Mutating a nanobody against an S4 domain protein

The target was an RNA-binding S4 domain-containing protein from a candidate division Zixibacteria bacterium.

Target sequence: MRIDDYLSTVFLIKRRTVAKDWIQAGKVRLNGGRTKPGHDVNAGDLIEIYYKNHKLKVEVLEVPGKSIPKAQAENYYKPIEDLEV

Starting nanobody, numbered sequentially along the chain: QVQLVESGGGSVQAGGSLRLSCAASGSIDDFFIMAWFRQAPGKGREGVAVIDDDTDYADAVKGRFTISQDNAKNTLYLQMNSLKPEDTAMYYCAAHYYYLPSFEAIAASRSVYWGQGTQVTVSS

Every structure and binding outcome described here was predicted by computation, and none was measured.

Mutant 1. With valine in place of Phe31 in CDR1, the modelled interface deteriorated relative to the starting nanobody, which served as the reference. Phe31 had formed a backbone hydrogen bond to the target's Lys14, whereas the mutant could not be placed on the target with confidence. Valine keeps the same backbone atoms, so the cause may have been indirect: a small side chain that branches close to the backbone can change the shape of a loop.

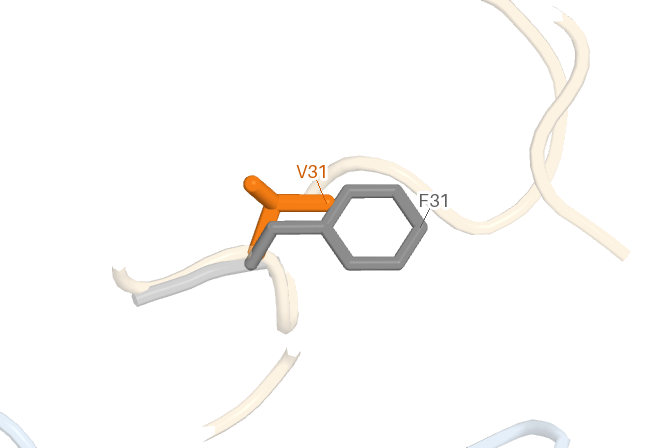
Valine in place of Phe31, with the old side chain in gray and the new one in orange; target residues, blue in these close-ups, are too distant to appear here. Here and below, any dashes link polar atoms that lie close in one sampled model; some don't hold up in repeat predictions, and the text doesn't count them.

Mutant 2. Leucine in place of Phe31 had a negative predicted effect. Again the binding arrangement became uncertain, so the bond to the target's Lys14 could not be confirmed. Leucine is larger than valine and branches farther out, which suggested that both mutants missed the aromatic ring itself, perhaps as a support for CDR1.

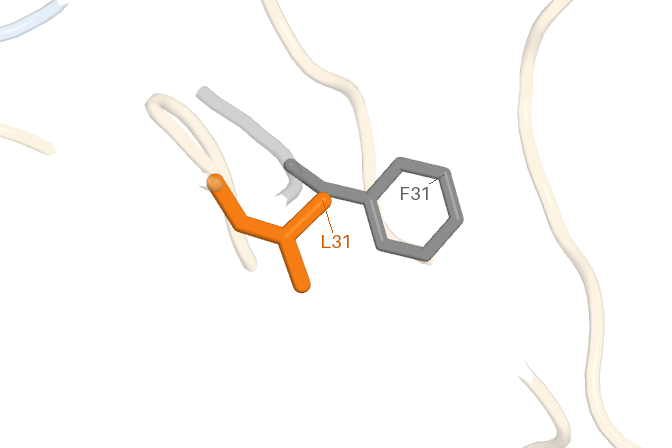
Leucine in place of Phe31, with no target residue near enough to be drawn.

Mutant 3. Leucine in place of Ala107 in CDR3 left the modelled interface essentially unchanged, and the reference was kept. Neither side chain made a steady contact with the target, so the added hydrophobic surface found no partner. Elsewhere, the nanobody's Asp29 lost its salt bridge with the target's Lys14, apparently at little cost.

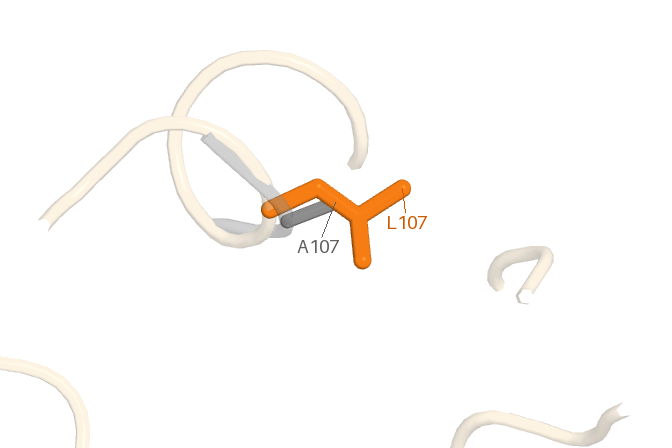
Leucine in place of Ala107, with no target residue in range.

Mutant 4. For tyrosine in place of Ser111 in CDR3, the predicted effect was negative. The serine had formed a hydrogen bond to the target's Asp82, and the mutant gave no reliable model of the complex. Tyrosine also carries a hydroxyl, but at the far end of a rigid ring, probably too far out to serve the same partner.

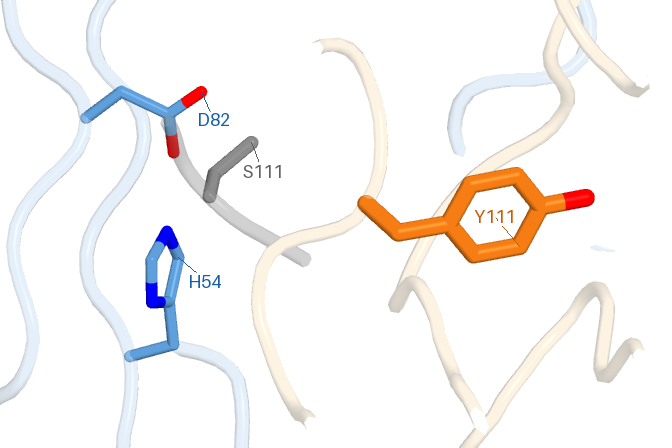
Tyrosine in place of Ser111, laid onto the earlier design's pose beside the target's His54 and Asp82.

Mutant 5. Serine in place of Asp52 in CDR2, together with glutamine in place of Tyr97 in CDR3, made the modelled interface deteriorate sharply. Asp52 had formed a salt bridge with the target's Lys70, and Tyr97 had rested against the target's Tyr51 and His54. The mutant, whose placement was uncertain, lacked both the charge and the ring, and either loss could have been responsible.

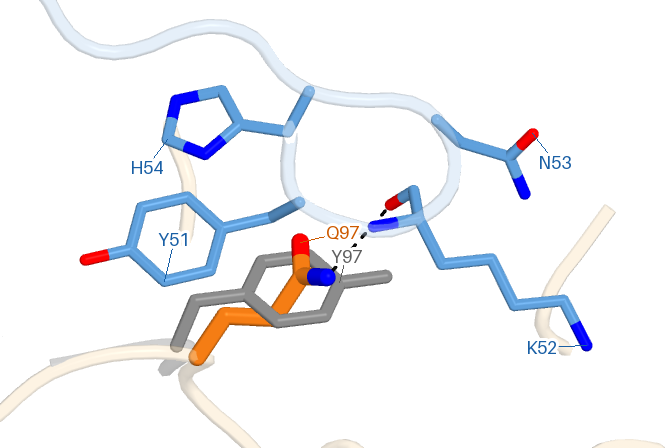
Glutamine in place of Tyr97, shown with the target's Tyr51, Lys52, Asn53 and His54.

Mutant 6. Glutamate in place of Asp52 and histidine in place of Tyr98 in CDR3 had a strongly negative predicted effect. No dependable binding arrangement emerged. Tyr98 had lain against the target's Leu12, Tyr51, Leu56 and Asp82 and formed a hydrogen bond to that aspartate. Histidine is shorter and more polar, plausibly a poor match for this largely hydrophobic patch. Glutamate kept the charge that had paired with the target's Lys70, but its extra length could also have contributed.

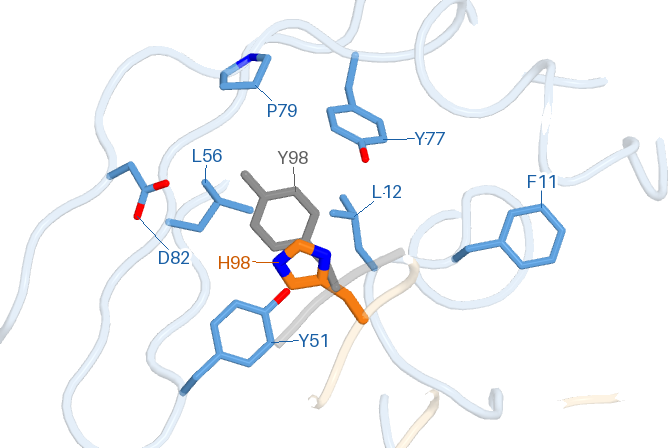
Histidine in place of Tyr98, shown with the target's Phe11, Leu12, Tyr51, Leu56, Tyr77, Pro79 and Asp82.

Mutant 7. With glycine in place of Ala108 and threonine in place of Val112, both in CDR3, the modelled interface improved, and this mutant became the reference. Neither position touched the target steadily before or after. However, the nanobody's Tyr97 gained a hydrogen bond to the backbone of the target's Lys52, while its Tyr113 lost one to the backbone of the target's Asn53. Glycine allows more backbone conformations and threonine is a polar counterpart of valine, so the loop may have settled differently. Neither mutation could be credited alone.

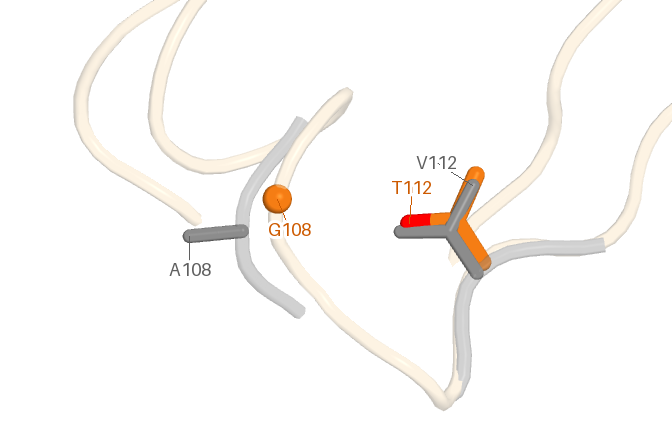
Glycine in place of Ala108 and threonine in place of Val112, with no target residue close enough to show.

Mutant 8. The predicted effect of asparagine in place of both Asp52 and Tyr113, the latter in CDR3, was negative. Asn52 still touched the target's Lys70 but lacked the charge for a salt bridge. Tyr113 had lain against the target's His54 and Glu84, with a hydrogen bond to the histidine, whereas Asn113 bonded only to the target's Asn53. The nanobody's Ser111 gained contact with His54, but its Tyr97 lost the new backbone bond, and its Phe32 and Tyr98 each lost some packing. Small amides seemed a poor exchange for a charge and a ring, though their separate costs were unknown.

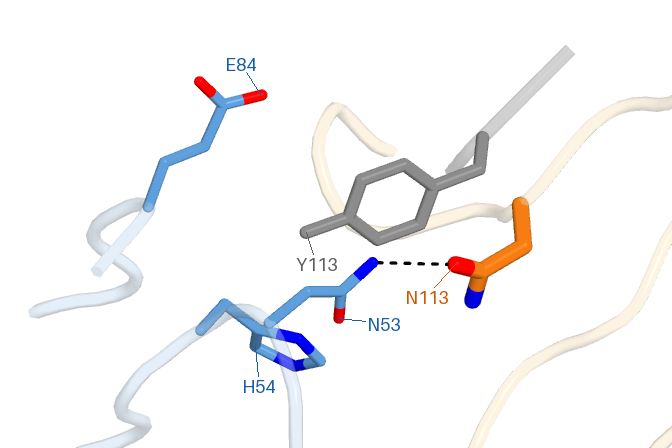
Asparagine in place of Tyr113, shown with the target's Asn53, His54 and Glu84.

Mutant 9. Histidine in place of Phe32 in CDR1 caused a large deterioration of the modelled interface. Phenylalanine had nestled against the target's Phe11, Ile13 and Lys14. Histidine lost the Ile13 contact but added a hydrogen bond to the backbone of Phe11, and the nanobody's Asp29 gained a backbone bond to Lys14. The patch appeared to value a nonpolar ring more than extra hydrogen bonds, which must compete with water.

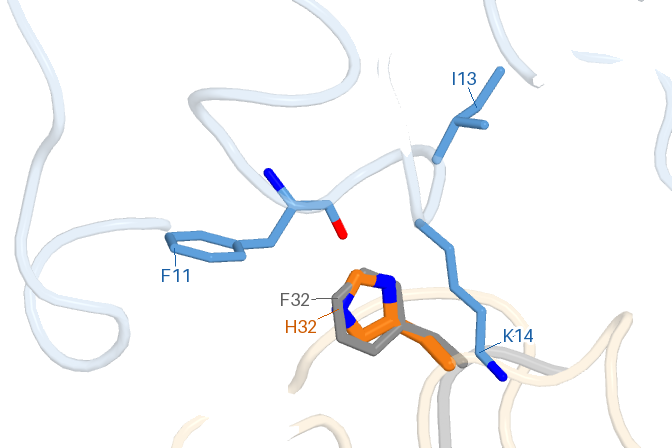
Histidine in place of Phe32, shown with the target's Phe11, Ile13 and Lys14.

Mutant 10. Phenylalanine in place of Tyr99 in CDR3 had a positive predicted effect and was carried forward in the new reference. Both residues formed a backbone-to-backbone hydrogen bond with the target's Phe11 and packed against that residue and the target's Lys70. The unchanged contacts did not explain the gain. One possibility is that the tyrosine hydroxyl had been partly shielded from water without finding a partner.

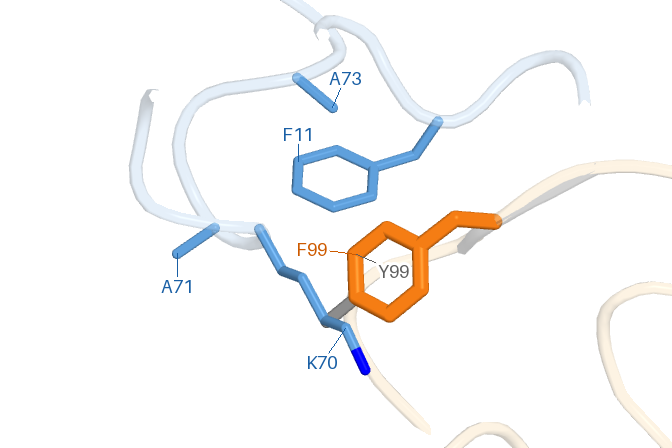
Phenylalanine in place of Tyr99, shown with the target's Phe11, Lys70, Ala71 and Ala73.

Mutant 11. With arginine in place of Asp29 in CDR1, the modelled interface deteriorated greatly. In the reference, the aspartate only grazed the target's Lys14, and arginine made no lasting contact. Hydrogen bonds involving backbone atoms disappeared between the nanobody's Val2, Phe31 and Tyr97 and the target's Glu84, Lys14 and Lys52, respectively. A positive charge near Lys14 and the adjacent Arg15 may have been repelled, shifting the nanobody.

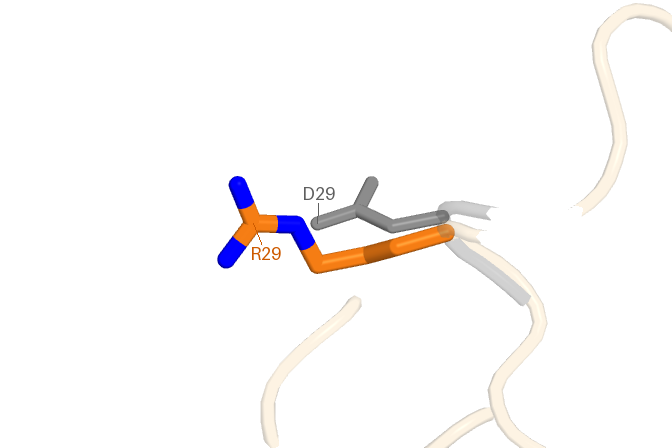
Arginine in place of Asp29, with no target residue near enough to be drawn.

Mutant 12. Serine in place of Gly26 in CDR1 was strongly negative in its predicted effect. Glycine had just brushed the target's Lys52, and serine formed a hydrogen bond to the target's Asn53. The nanobody's Val2 also gained contact with Asn53, and its Asp29 a backbone bond to the target's Lys14. Against this, Val2 and Tyr97 lost their bonds to the target's Glu84 and Lys52, and Tyr113 lost its packing with the target's His54. Even a small side chain may have altered a turn that relied on glycine.

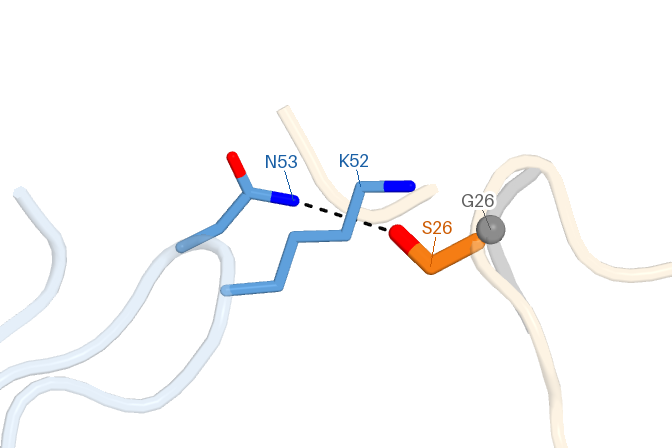
Serine in place of Gly26, shown with the target's Lys52 and Asn53.

Mutant 13. Tyrosine in place of Asp30 in CDR1, combined with tryptophan in place of Ser111, led to a marked deterioration of the modelled interface. Tyr30 leaned on the target's Lys52, which the aspartate had hardly reached, but Trp111 lost the serine's hydrogen bond and packing with the target's Asp82 and found no steady partner. The nanobody's Tyr97 bonded to Asp82 instead of Lys52, and its Val2 and Phe31 lost their backbone bonds. New salt bridges from its Asp54 and Arg110 to the target's Lys70 and Glu74, respectively, did not compensate. The pattern suggested a rearranged, poorer fit, to which either mutation could have contributed.

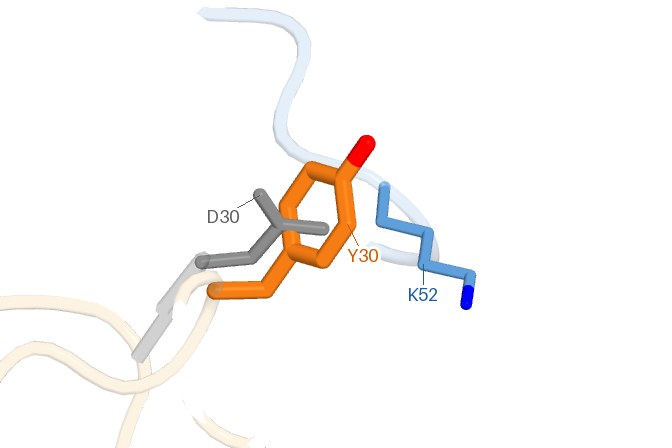
Tyrosine in place of Asp30, shown with the target's Lys52.

Mutant 14. For glutamate in place of both Asp52 and Pro101, the latter in CDR3, the predicted effect was severely negative. The complex could no longer be modelled with confidence. Pro101 had sat against the target's Glu74, so the mutation probably brought like charges together while removing proline's restraint on the loop. Lengthening the side chain that had paired with the target's Lys70 may also have played a part.

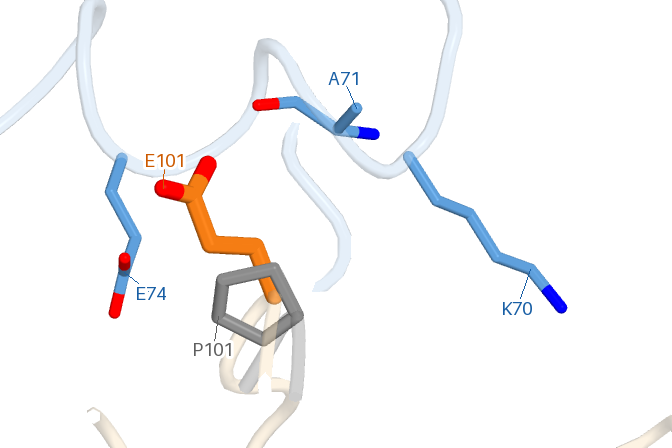
Glutamate in place of Pro101, shown with the target's Lys70, Ala71 and Glu74.

Mutant 15. With arginine in place of Ala105 in CDR3, the modelled interface improved greatly, making this mutant the reference. Alanine had made no steady contact, whereas the long, positively charged arginine reached the target's Glu74 and formed a salt bridge. This pairing was the likely source of the gain, which came despite the loss of the backbone bond from the nanobody's Phe31 to the target's Lys14.

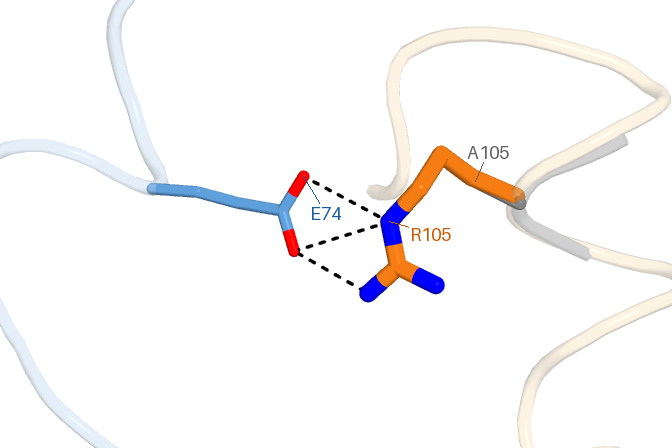
Arginine in place of Ala105, shown with the target's Glu74.

Mutant 16. Tryptophan in place of Asp30 and isoleucine in place of Tyr98 together had a large negative predicted effect. Trp30 kept the aspartate's contact with the target's Lys52 and added one with the target's Tyr51. Ile98 still touched the target's Leu12 and Leu56 but lost Tyr51 and Asp82, including the hydrogen bond. The nanobody's Val2 lost its bond to the target's Glu84, and its Tyr97 came away from Lys52. Hydrophobicity alone seemed insufficient at position 98, although the tryptophan could have shared the blame.

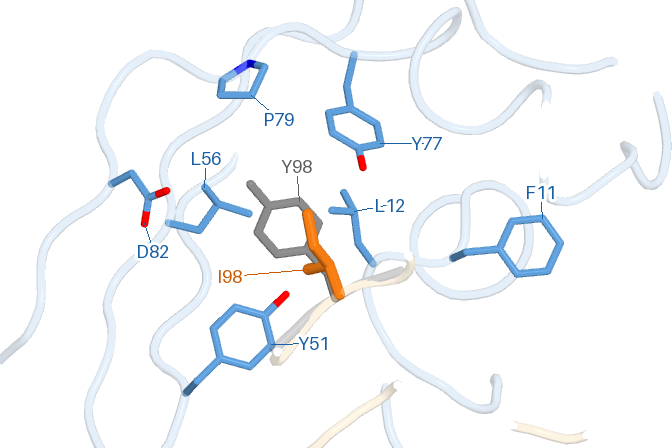
Isoleucine in place of Tyr98, shown with the target's Phe11, Leu12, Tyr51, Leu56, Tyr77, Pro79 and Asp82.

Mutant 17. Tryptophan in place of Ser111, this time alone, made the modelled interface deteriorate substantially. Serine's hydrogen bond and packing with the target's Asp82 vanished, and tryptophan held no steady contact. The nanobody's Tyr97 again left the target's Lys52 for Asp82, and its Val2 lost the bond to the target's Glu84. New packing by its Ser27 and Pro101, on the target's Lys52 and Ala71 respectively, did not offset this. Tryptophan was thus harmful by itself and, like tyrosine, was probably too bulky here.

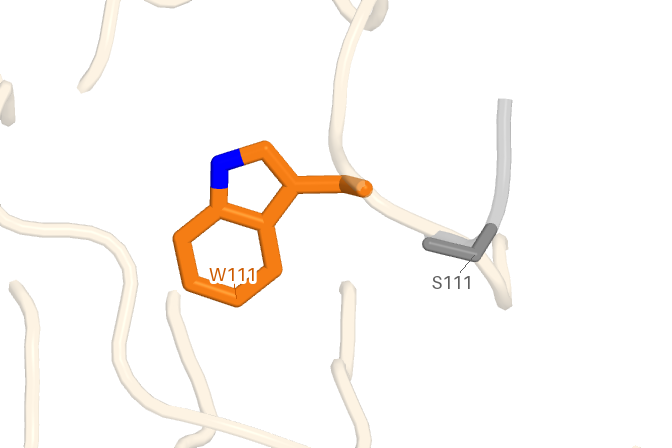
Tryptophan in place of Ser111, with the old binder laid onto the new pose and no target residue close enough to show.

The best design overall was mutant 15, which carried phenylalanine in place of Tyr99, arginine in place of Ala105, glycine in place of Ala108 and threonine in place of Val112. Its interface was modelled with confidence and was predicted to be far better than that of the starting nanobody.

Final sequence: QVQLVESGGGSVQAGGSLRLSCAASGSIDDFFIMAWFRQAPGKGREGVAVIDDDTDYADAVKGRFTISQDNAKNTLYLQMNSLKPEDTAMYYCAAHYYFLPSFERIAGSRSTYWGQGTQVTVSS

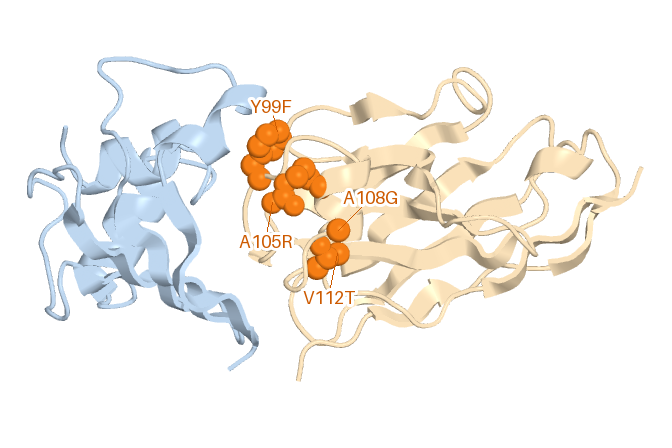
The whole final complex, with the target in pale blue, the nanobody in pale orange and the side chains that differ from the start as orange spheres.

For this target, the predictions favored an aromatic core on the nanobody. Phe32 and Phe99 both met the target's Phe11, and each did better than a more polar ring. Tyr98 covered the target's Leu12, Tyr51 and Leu56 while bonding to Asp82, and Tyr97 and Tyr113 both lay against the target's His54. The case for these tyrosines rested on their contacts and on double mutants.

Around that core, the predictions favored a small hydroxyl side chain at nanobody position 111 for the target's Asp82, a long positive one at 105 for Glu74 and, less certainly because it was never changed alone, aspartate at 52 for Lys70. They also favored keeping the nanobody's Gly26 and Phe31, and Gly108 with Thr112 as a pair, all probably for loop shape. They argued against large rings at 111, arginine at 29 and possibly a negative charge at 101. New hydrogen bonds or salt bridges did not rescue mutants that gave up nonpolar packing or several established bonds.